# A nanobody against a Nosocomiicoccus hotdog fold thioesterase

The starting design is a 121-residue nanobody that sits with its CDR loops against helices, strands and connecting loops of the target, a hotdog fold thioesterase from Nosocomiicoccus.

Target sequence: MTNLLEAFNIEIIELNKKRAVIEVDITEAMHQPFGIVHGGMNAVLIETAASLGGTENVEEGYAAGVEINVNHIRPVSSGKLTTTAVPVHIGRTTQVWTAEITNDEGKITAVGRMTLTNMK

Starting nanobody: QVQLQESGGGLVQAGGSLRLSCAASGRTRITYLTGWFRQAPGKEREFVAAISLFGGRTNYADSVKGRFTISRDNAKNTVYLQMNSLKPEDTAVYYCAADSGFRLELGADYWGQGTQVTVSS

The two are predicted to dock like this:
Amino acid sequence: MTNLLEAFNIEIIELNKKRAVIEVDITEAMHQPFGIVHGGMNAVLIETAASLGGTENVEEGYAAGVEINVNHIRPVSSGKLTTTAVPVHIGRTTQVWTAEITNDEGKITAVGRMTLTNMK
Amino acid sequence: QVQLQESGGGLVQAGGSLRLSCAASGRTRITYLTGWFRQAPGKEREFVAAISLFGGRTNYADSVKGRFTISRDNAKNTVYLQMNSLKPEDTAVYYCAADSGFRLELGADYWGQGTQVTVSS
């Protein structure tokens, strides 16, 4: 079964306990009907980056999403999107991460916050 | 999209060591975990070890903890399994596997063809 990283060719650029960076080339499959990237793709990218970074902070297991909040800031139709997630809180059972998505010009296109629960 | 090629298998006496290599090519950055499974004759394939793309996380089956070490060289896109203190029960075909999920032991989307390890008494 193809997962989201493979399906959208989302590449992991940087990943450690304090930072996750992913990158994706925008494709027509990501568009809403009038040719800009669907707002839901921002949530996909933010959850992906935060879950990867969060999982780096779990010794045996992974970090699972509990809640996501996303603000869609700037429409984008083509080019490359970069998502950068950094932690706000890394606890024994929960984590909170913030993330930003930027376009080719370095301008913010979305921001978000993700609450994760640590799973064994 | 990801191709995996194992090497380094062979015949070794009990107590000995071997190092397996798994060279990855293609779109390797779409996978989060790479690791090893093994299958002995007449048994189901079982998880051995996994390592994350940048090496921050490792996971081992209980049966190999303390004896096997997984590592990687990202410049060569290669994952290694150092197998020490080998036992006859480690005899199996060893498969490299890669996946974008967080739990390699649950299965993988990409597989190598396998390399035989035989541990004699």

Numbering runs sequentially along each chain and follows no antibody scheme. In CDR1, Arg27, Arg29 and Ile30 lie along the target between Glu6 and Ile12, while the binder's Tyr32 reaches between a strand and a helix. CDR2 sets Leu53 and Phe54 on that strand and Arg57 at the end of the helix. CDR3 brings Phe102 and Arg103 to target Tyr62, and Asp109 and Tyr110 to target Glu6.

All structures and effects on binding here are a prediction model's plausible guesses, and none has been measured. Each mutant is compared with the parent sequence, meaning the best design up to that point.

## CDR1 and CDR3 against the target's helices

Proline in place of Ile30 is computed to be strongly unfavorable. The isoleucine rests against target Glu6 and Asn9, whereas the mutant cannot be placed reliably on the target. Proline restricts the backbone and lacks an amide hydrogen, so it may distort CDR1.

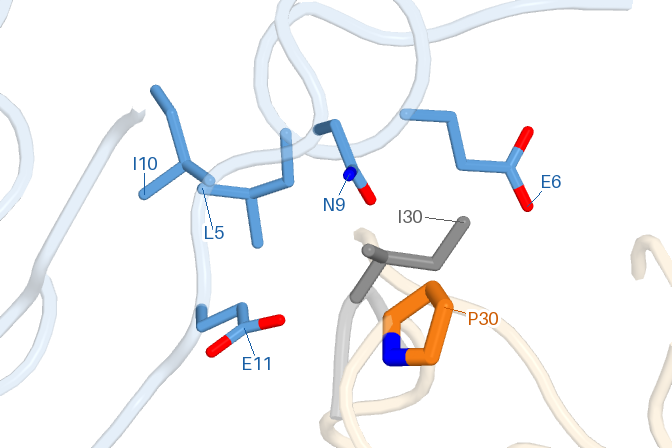
Proline (orange) in place of Ile30 (gray), with target residues including Glu6 and Asn9 in blue. The close-ups each come from a single predicted structure, whose polar contacts are dashed; a bond that most other predictions lack is treated as absent in the text.

With leucine in place of Tyr32, the computed effect is strongly unfavorable. The tyrosine nestles among target Ile12, Leu15, Leu52 and Thr55 and hydrogen bonds to target Glu56. No dependable binding arrangement emerges with leucine, which is hydrophobic but offers neither the ring's reach nor its hydroxyl.

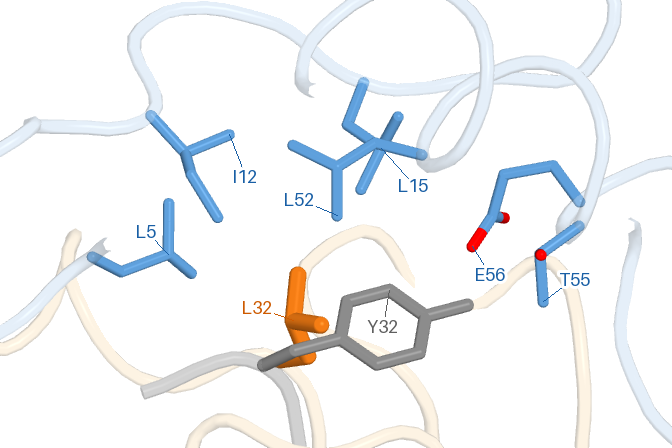
Leucine in place of Tyr32, among target Ile12, Leu15, Leu52, Thr55 and Glu56.

Aspartate in place of Phe102 is computed to be unfavorable. The phenyl ring covers target Ser51, Leu52, Thr55 and Tyr62, and after the swap the nanobody's position is uncertain. A carboxylate is probably costly to bury against this uncharged patch.

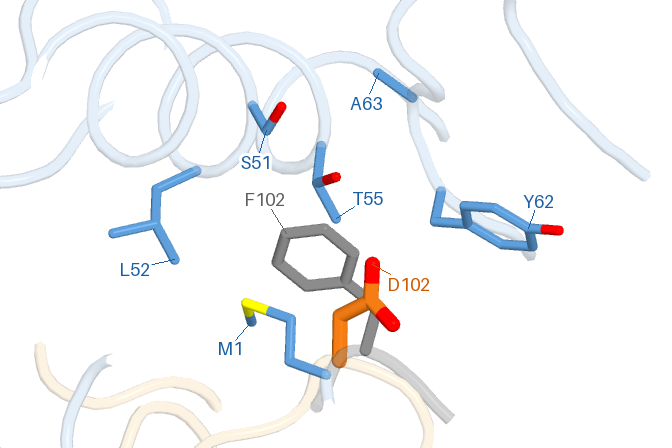
Aspartate in place of Phe102, beside target Ser51, Leu52, Thr55 and Tyr62.

Serine in place of Asp109 is computed to be favorable, and the swap enters the parent sequence. The aspartate holds a negative charge close to target Glu6, while serine hydrogen bonds to that glutamate. Relief of the repulsion is the likely benefit.

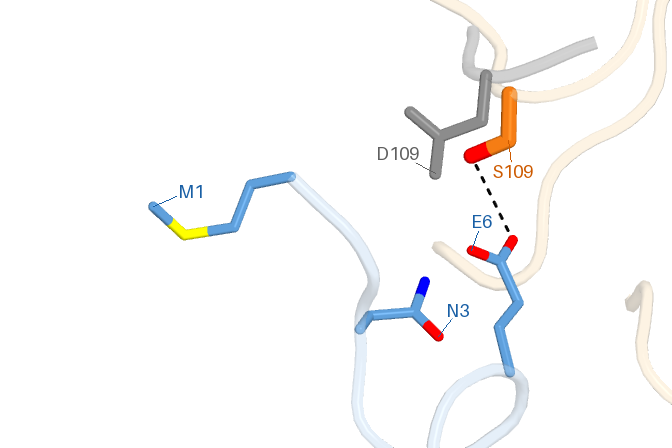
Serine in place of Asp109, near target Asn3 and Glu6.

The mutant with phenylalanine in place of Tyr32 is computed to be strongly unfavorable. It keeps the ring but loses the hydroxyl that bonds to target Glu56, and its complex cannot be modelled with confidence. Together with the leucine result, this suggests that hydrophobic contact alone is insufficient here.

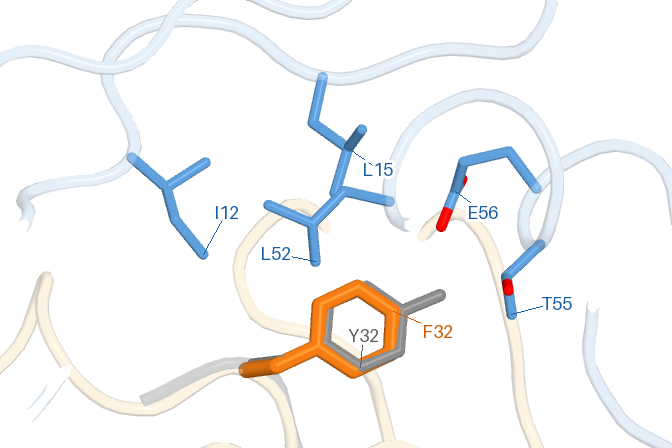
Phenylalanine in place of Tyr32, with target Ile12, Leu52 and Glu56.

For arginine in place of Gly101, the computed result is strongly unfavorable. The glycine only grazes target Asn3, and the mutant has no trustworthy placement. That slight contact does not explain the result; there may be no room for a large side chain, or CDR3 may need glycine's backbone freedom.

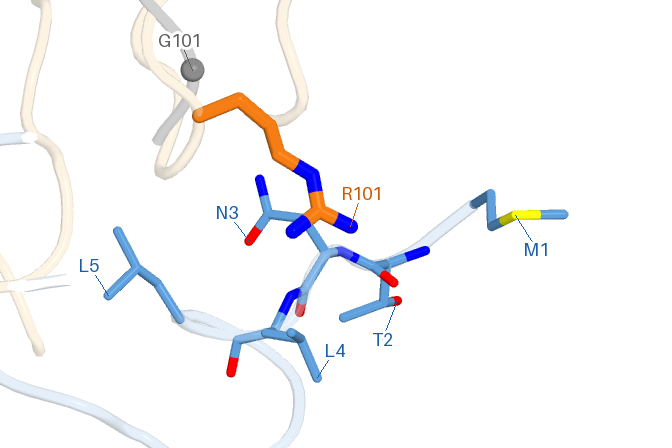
Arginine in place of Gly101, overlaid on the parent's pose beside target Met1 to Leu5.

## CDR1 beside target Asn9

Threonine in place of Ile30 is computed to be about neutral, so the parent sequence keeps isoleucine. Threonine still lies against target Asn9 but gives up target Glu6, while the binder's Arg27 gains a hydrogen bond to that same asparagine. Being branched at the beta carbon like isoleucine, threonine may preserve enough of the fit.

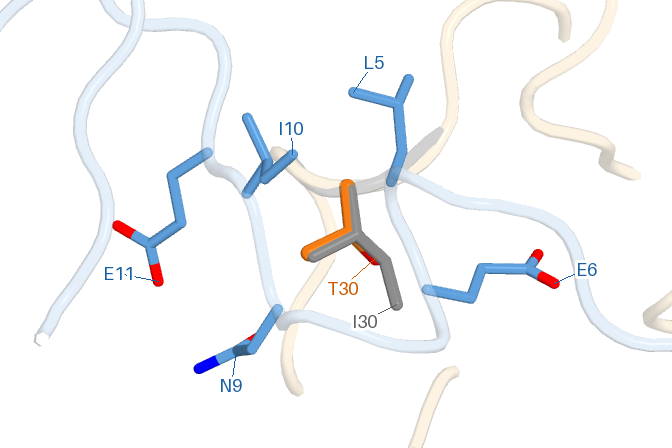
Threonine in place of Ile30, beside target Glu6 and Asn9.

Putting serine in place of Ile30 is computed to be unfavorable. Serine trades the packing against target Glu6 and Asn9 for a hydrogen bond to the backbone of target Ile10. Binder Arg27 again gains its bond to target Asn9, but binder Ser109 loses its bond to target Glu6. The contrast with threonine suggests that a branched side chain's packing is worth more here than a new polar contact.

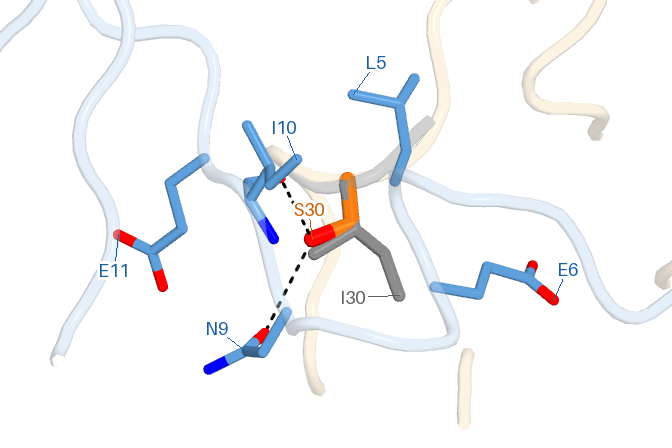
Serine in place of Ile30, beside target Glu6, Asn9 and Ile10.

## Around target Glu56 and Glu6

Serine in place of Gly56 makes little computed difference and is not carried forward. The binder's glycine hardly meets target Glu56, whereas serine hydrogen bonds to it. Meanwhile binder Phe54 loses contact with target Ile13, so gain and loss may cancel.

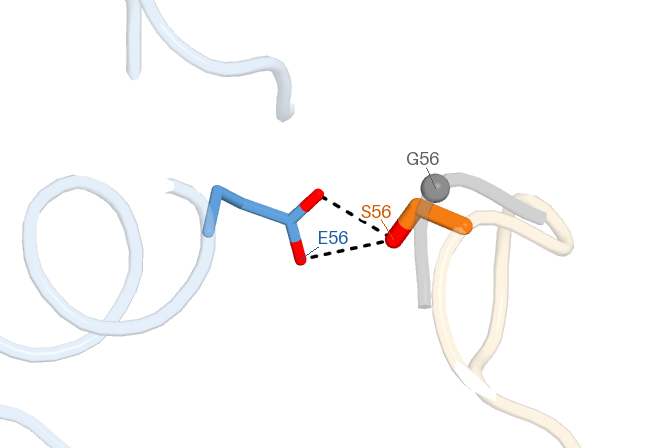
Serine in place of the binder's Gly56, next to the target's Glu56.

Lysine in place of Arg57 is computed to be favorable, and this mutant becomes the parent sequence. Both side chains lean on target Thr55 and Glu56 and hydrogen bond to the target backbone at Thr55, Val58 and Gly61, where carbonyls around the helix end suit a positive charge. The differences lie nearby: binder Tyr32 now packs against target Glu56, and binder Ser52 hydrogen bonds to it. Lysine's smaller tip may let these neighbors settle closer.

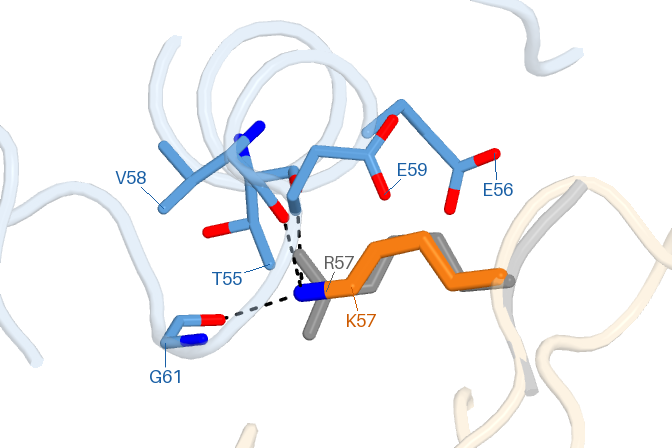
Lysine in place of Arg57, with target Thr55, Glu56, Val58 and Gly61.

With arginine in place of Ser109, the computed effect is roughly neutral, and serine stays. The hydrogen bond to target Glu6 gives way to a salt bridge and packing. Binder Tyr110 also gains a hydrogen bond to that glutamate, and binder Asp99 is no longer close to it. Since all this brings no clear benefit, the earlier gain at position 109 probably comes mostly from removing the acid.

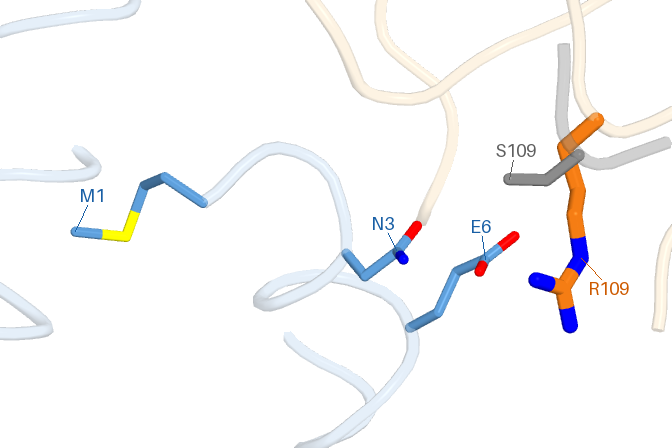
Arginine in place of Ser109, near target Asn3 and Glu6.

## The hydrophobic contacts of CDR2 and CDR3

Histidine in place of Phe54 is computed to be strongly unfavorable. Phenylalanine lies across target Ile13, Glu14 and Leu15, but histidine merely brushes the leucine, and binder Ser52 loses its bond to target Glu56. The smaller, more polar ring seems a poor cover for this strand.

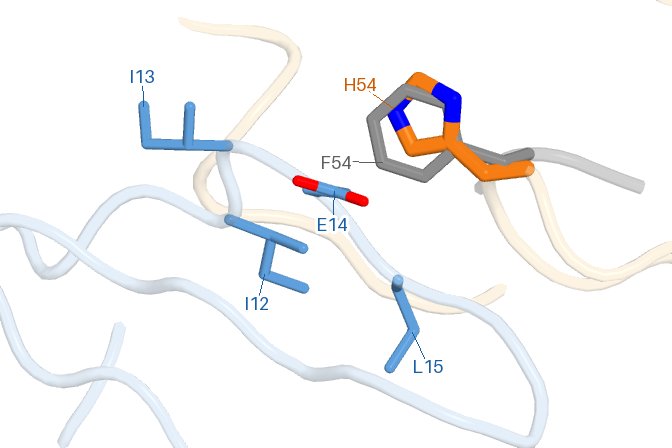
Histidine in place of Phe54, along target Ile13, Glu14 and Leu15.

The computed effect of tryptophan in place of Leu53 is unfavorable. Leucine sits on target Ile12, while tryptophan finds no lasting contact with the target. Binder Phe54 shifts from target Ile13 to Ile12, and binder Lys57 stops packing against target Glu56. The indole is probably too bulky for this spot.

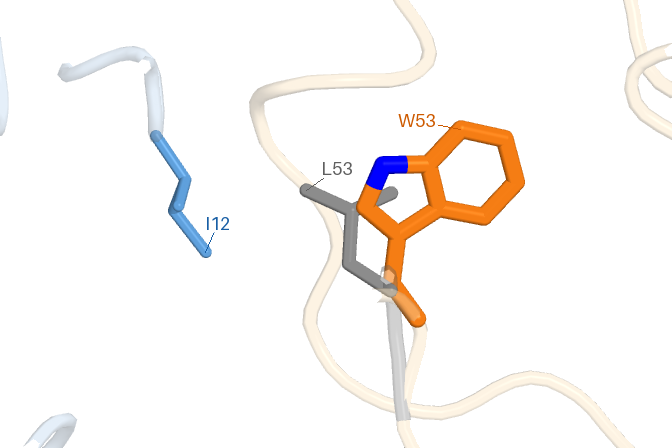
Tryptophan in place of Leu53, beside target Ile12.

Asparagine in place of Phe102 is computed to be unfavorable. It stays against target Thr55 and Tyr62 and adds hydrogen bonds to that threonine and the backbone of target Ala63, but loses target Ser51 and Leu52. Elsewhere in the binder, Arg103 gains a bond to target Tyr62, Lys57 moves a backbone contact from target Thr55 to Glu59, and Ile30 leaves target Glu6. The added hydrogen bonds apparently do not repay the lost hydrophobic packing.

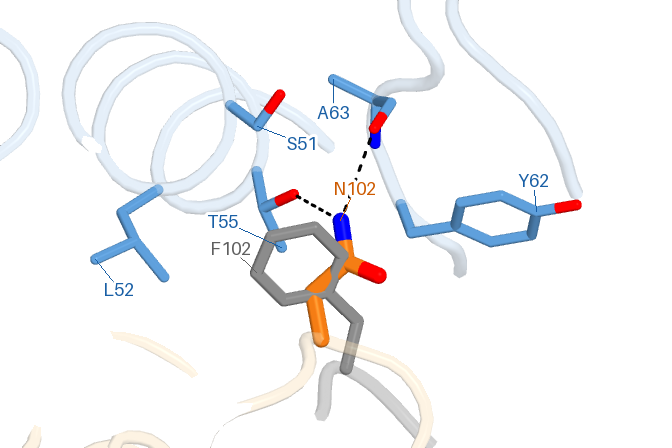
Asparagine in place of Phe102, with target Leu52, Thr55, Tyr62 and Ala63.

A mutant with methionine in place of Phe102 is computed to be about level with the parent sequence, which retains phenylalanine. Methionine reaches the same target residues, Ser51, Leu52, Thr55 and Tyr62. Set beside aspartate and asparagine, it suggests that this site needs nonpolar bulk, with or without a ring.

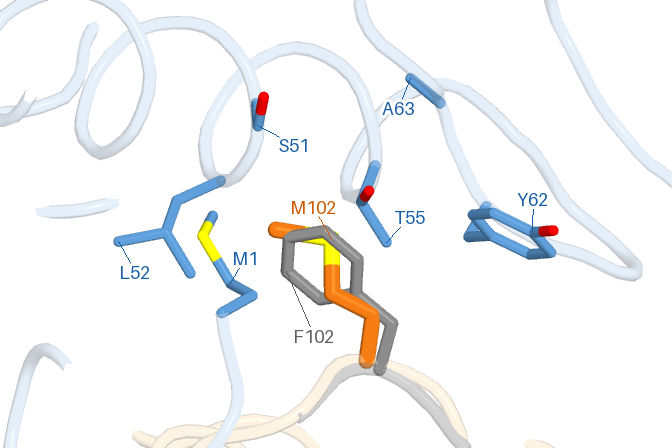
Methionine in place of Phe102, with target Ser51, Leu52, Thr55 and Tyr62.

## The strand edge at target Glu11 and Ile12

Leucine in place of Arg29 is computed to be strongly unfavorable. In the parent sequence, the arginine lies along target Glu11 and pairs backbone to backbone with target Ile12, while its side chain bonds to the backbone of target Ile12 and Ile13. The mutant yields no convincing complex. Leucine could in principle keep the backbone pairing, so the loss likely reflects arginine's side-chain hydrogen bonds or its charge.

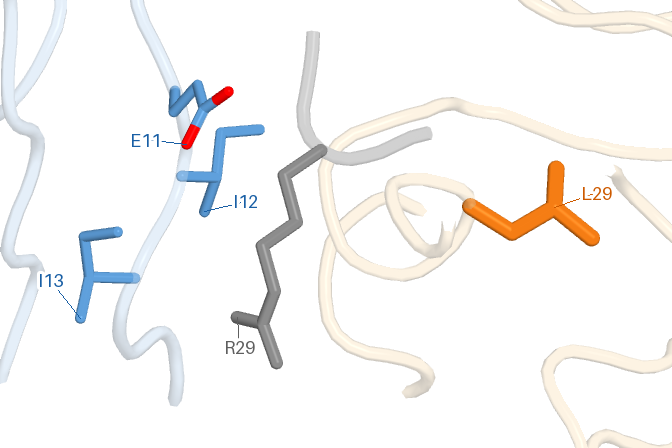
Leucine in place of Arg29, overlaid on the parent's pose beside target Glu11, Ile12 and Ile13.

Isoleucine in place of Leu53 is computed to be favorable and joins the parent sequence. Either residue rests on target Ile12, and the only other change is that binder Lys57 stops packing against target Thr55. These contacts do not explain the gain.

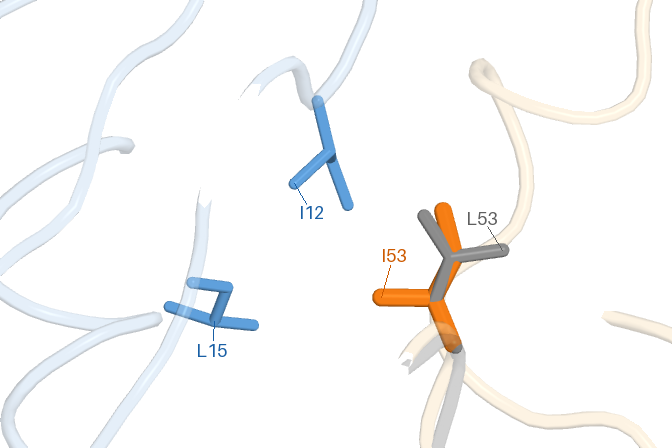
Isoleucine in place of Leu53, near target Ile12 and Leu15.

For tyrosine in place of Arg27, the computed outcome is unfavorable. Arginine lies against target Asn9 and hydrogen bonds to it, whereas tyrosine makes only glancing contact with target Glu11. A flexible, positive side chain probably suits this polar, acidic edge better than a rigid ring.

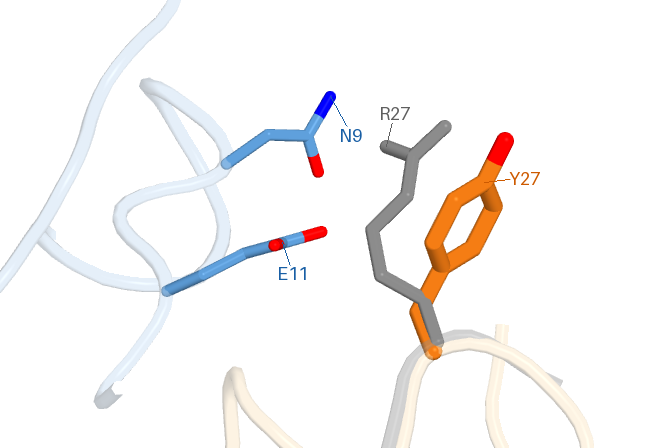
Tyrosine in place of Arg27, near target Asn9 and Glu11.

## The whole interface

The best design carries isoleucine in place of Leu53, lysine in place of Arg57 and serine in place of Asp109. Together these swaps are computed to be strongly favorable relative to the start. The interface is predicted with confidence and also includes a salt bridge from framework Lys65 to target Glu60.

Final nanobody: QVQLQESGGGLVQAGGSLRLSCAASGRTRITYLTGWFRQAPGKEREFVAAISIFGGKTNYADSVKGRFTISRDNAKNTVYLQMNSLKPEDTAVYYCAADSGFRLELGASYWGQGTQVTVSS

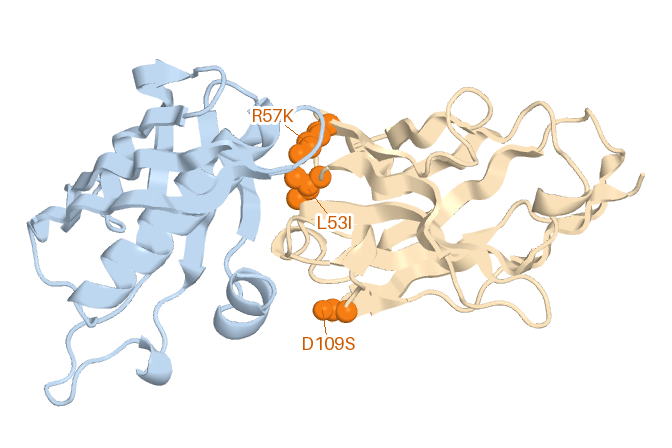
The whole final complex, with the target in pale blue, the binder in pale orange and the side chains that differ from the start as orange spheres.

The predictions favor a binder built around Tyr32, whose ring sits among hydrophobic target residues while its hydroxyl reaches target Glu56. Around it they favor phenylalanine at binder position 54, a large nonpolar residue such as phenylalanine or methionine at 102, isoleucine at 53, and isoleucine or threonine at 30. On the binder's polar rim, they favor arginine at 27 and 29, lysine at 57 facing the helix end, and a non-acidic residue such as serine or arginine at 109.

They disfavor a negative charge at binder position 109, small polar residues at 102, histidine at 54, tryptophan at 53, proline or serine at 30, and arginine in place of Gly101. In these models, an extra hydrogen bond or salt bridge does not by itself improve predicted binding, particularly when packing is lost to make it.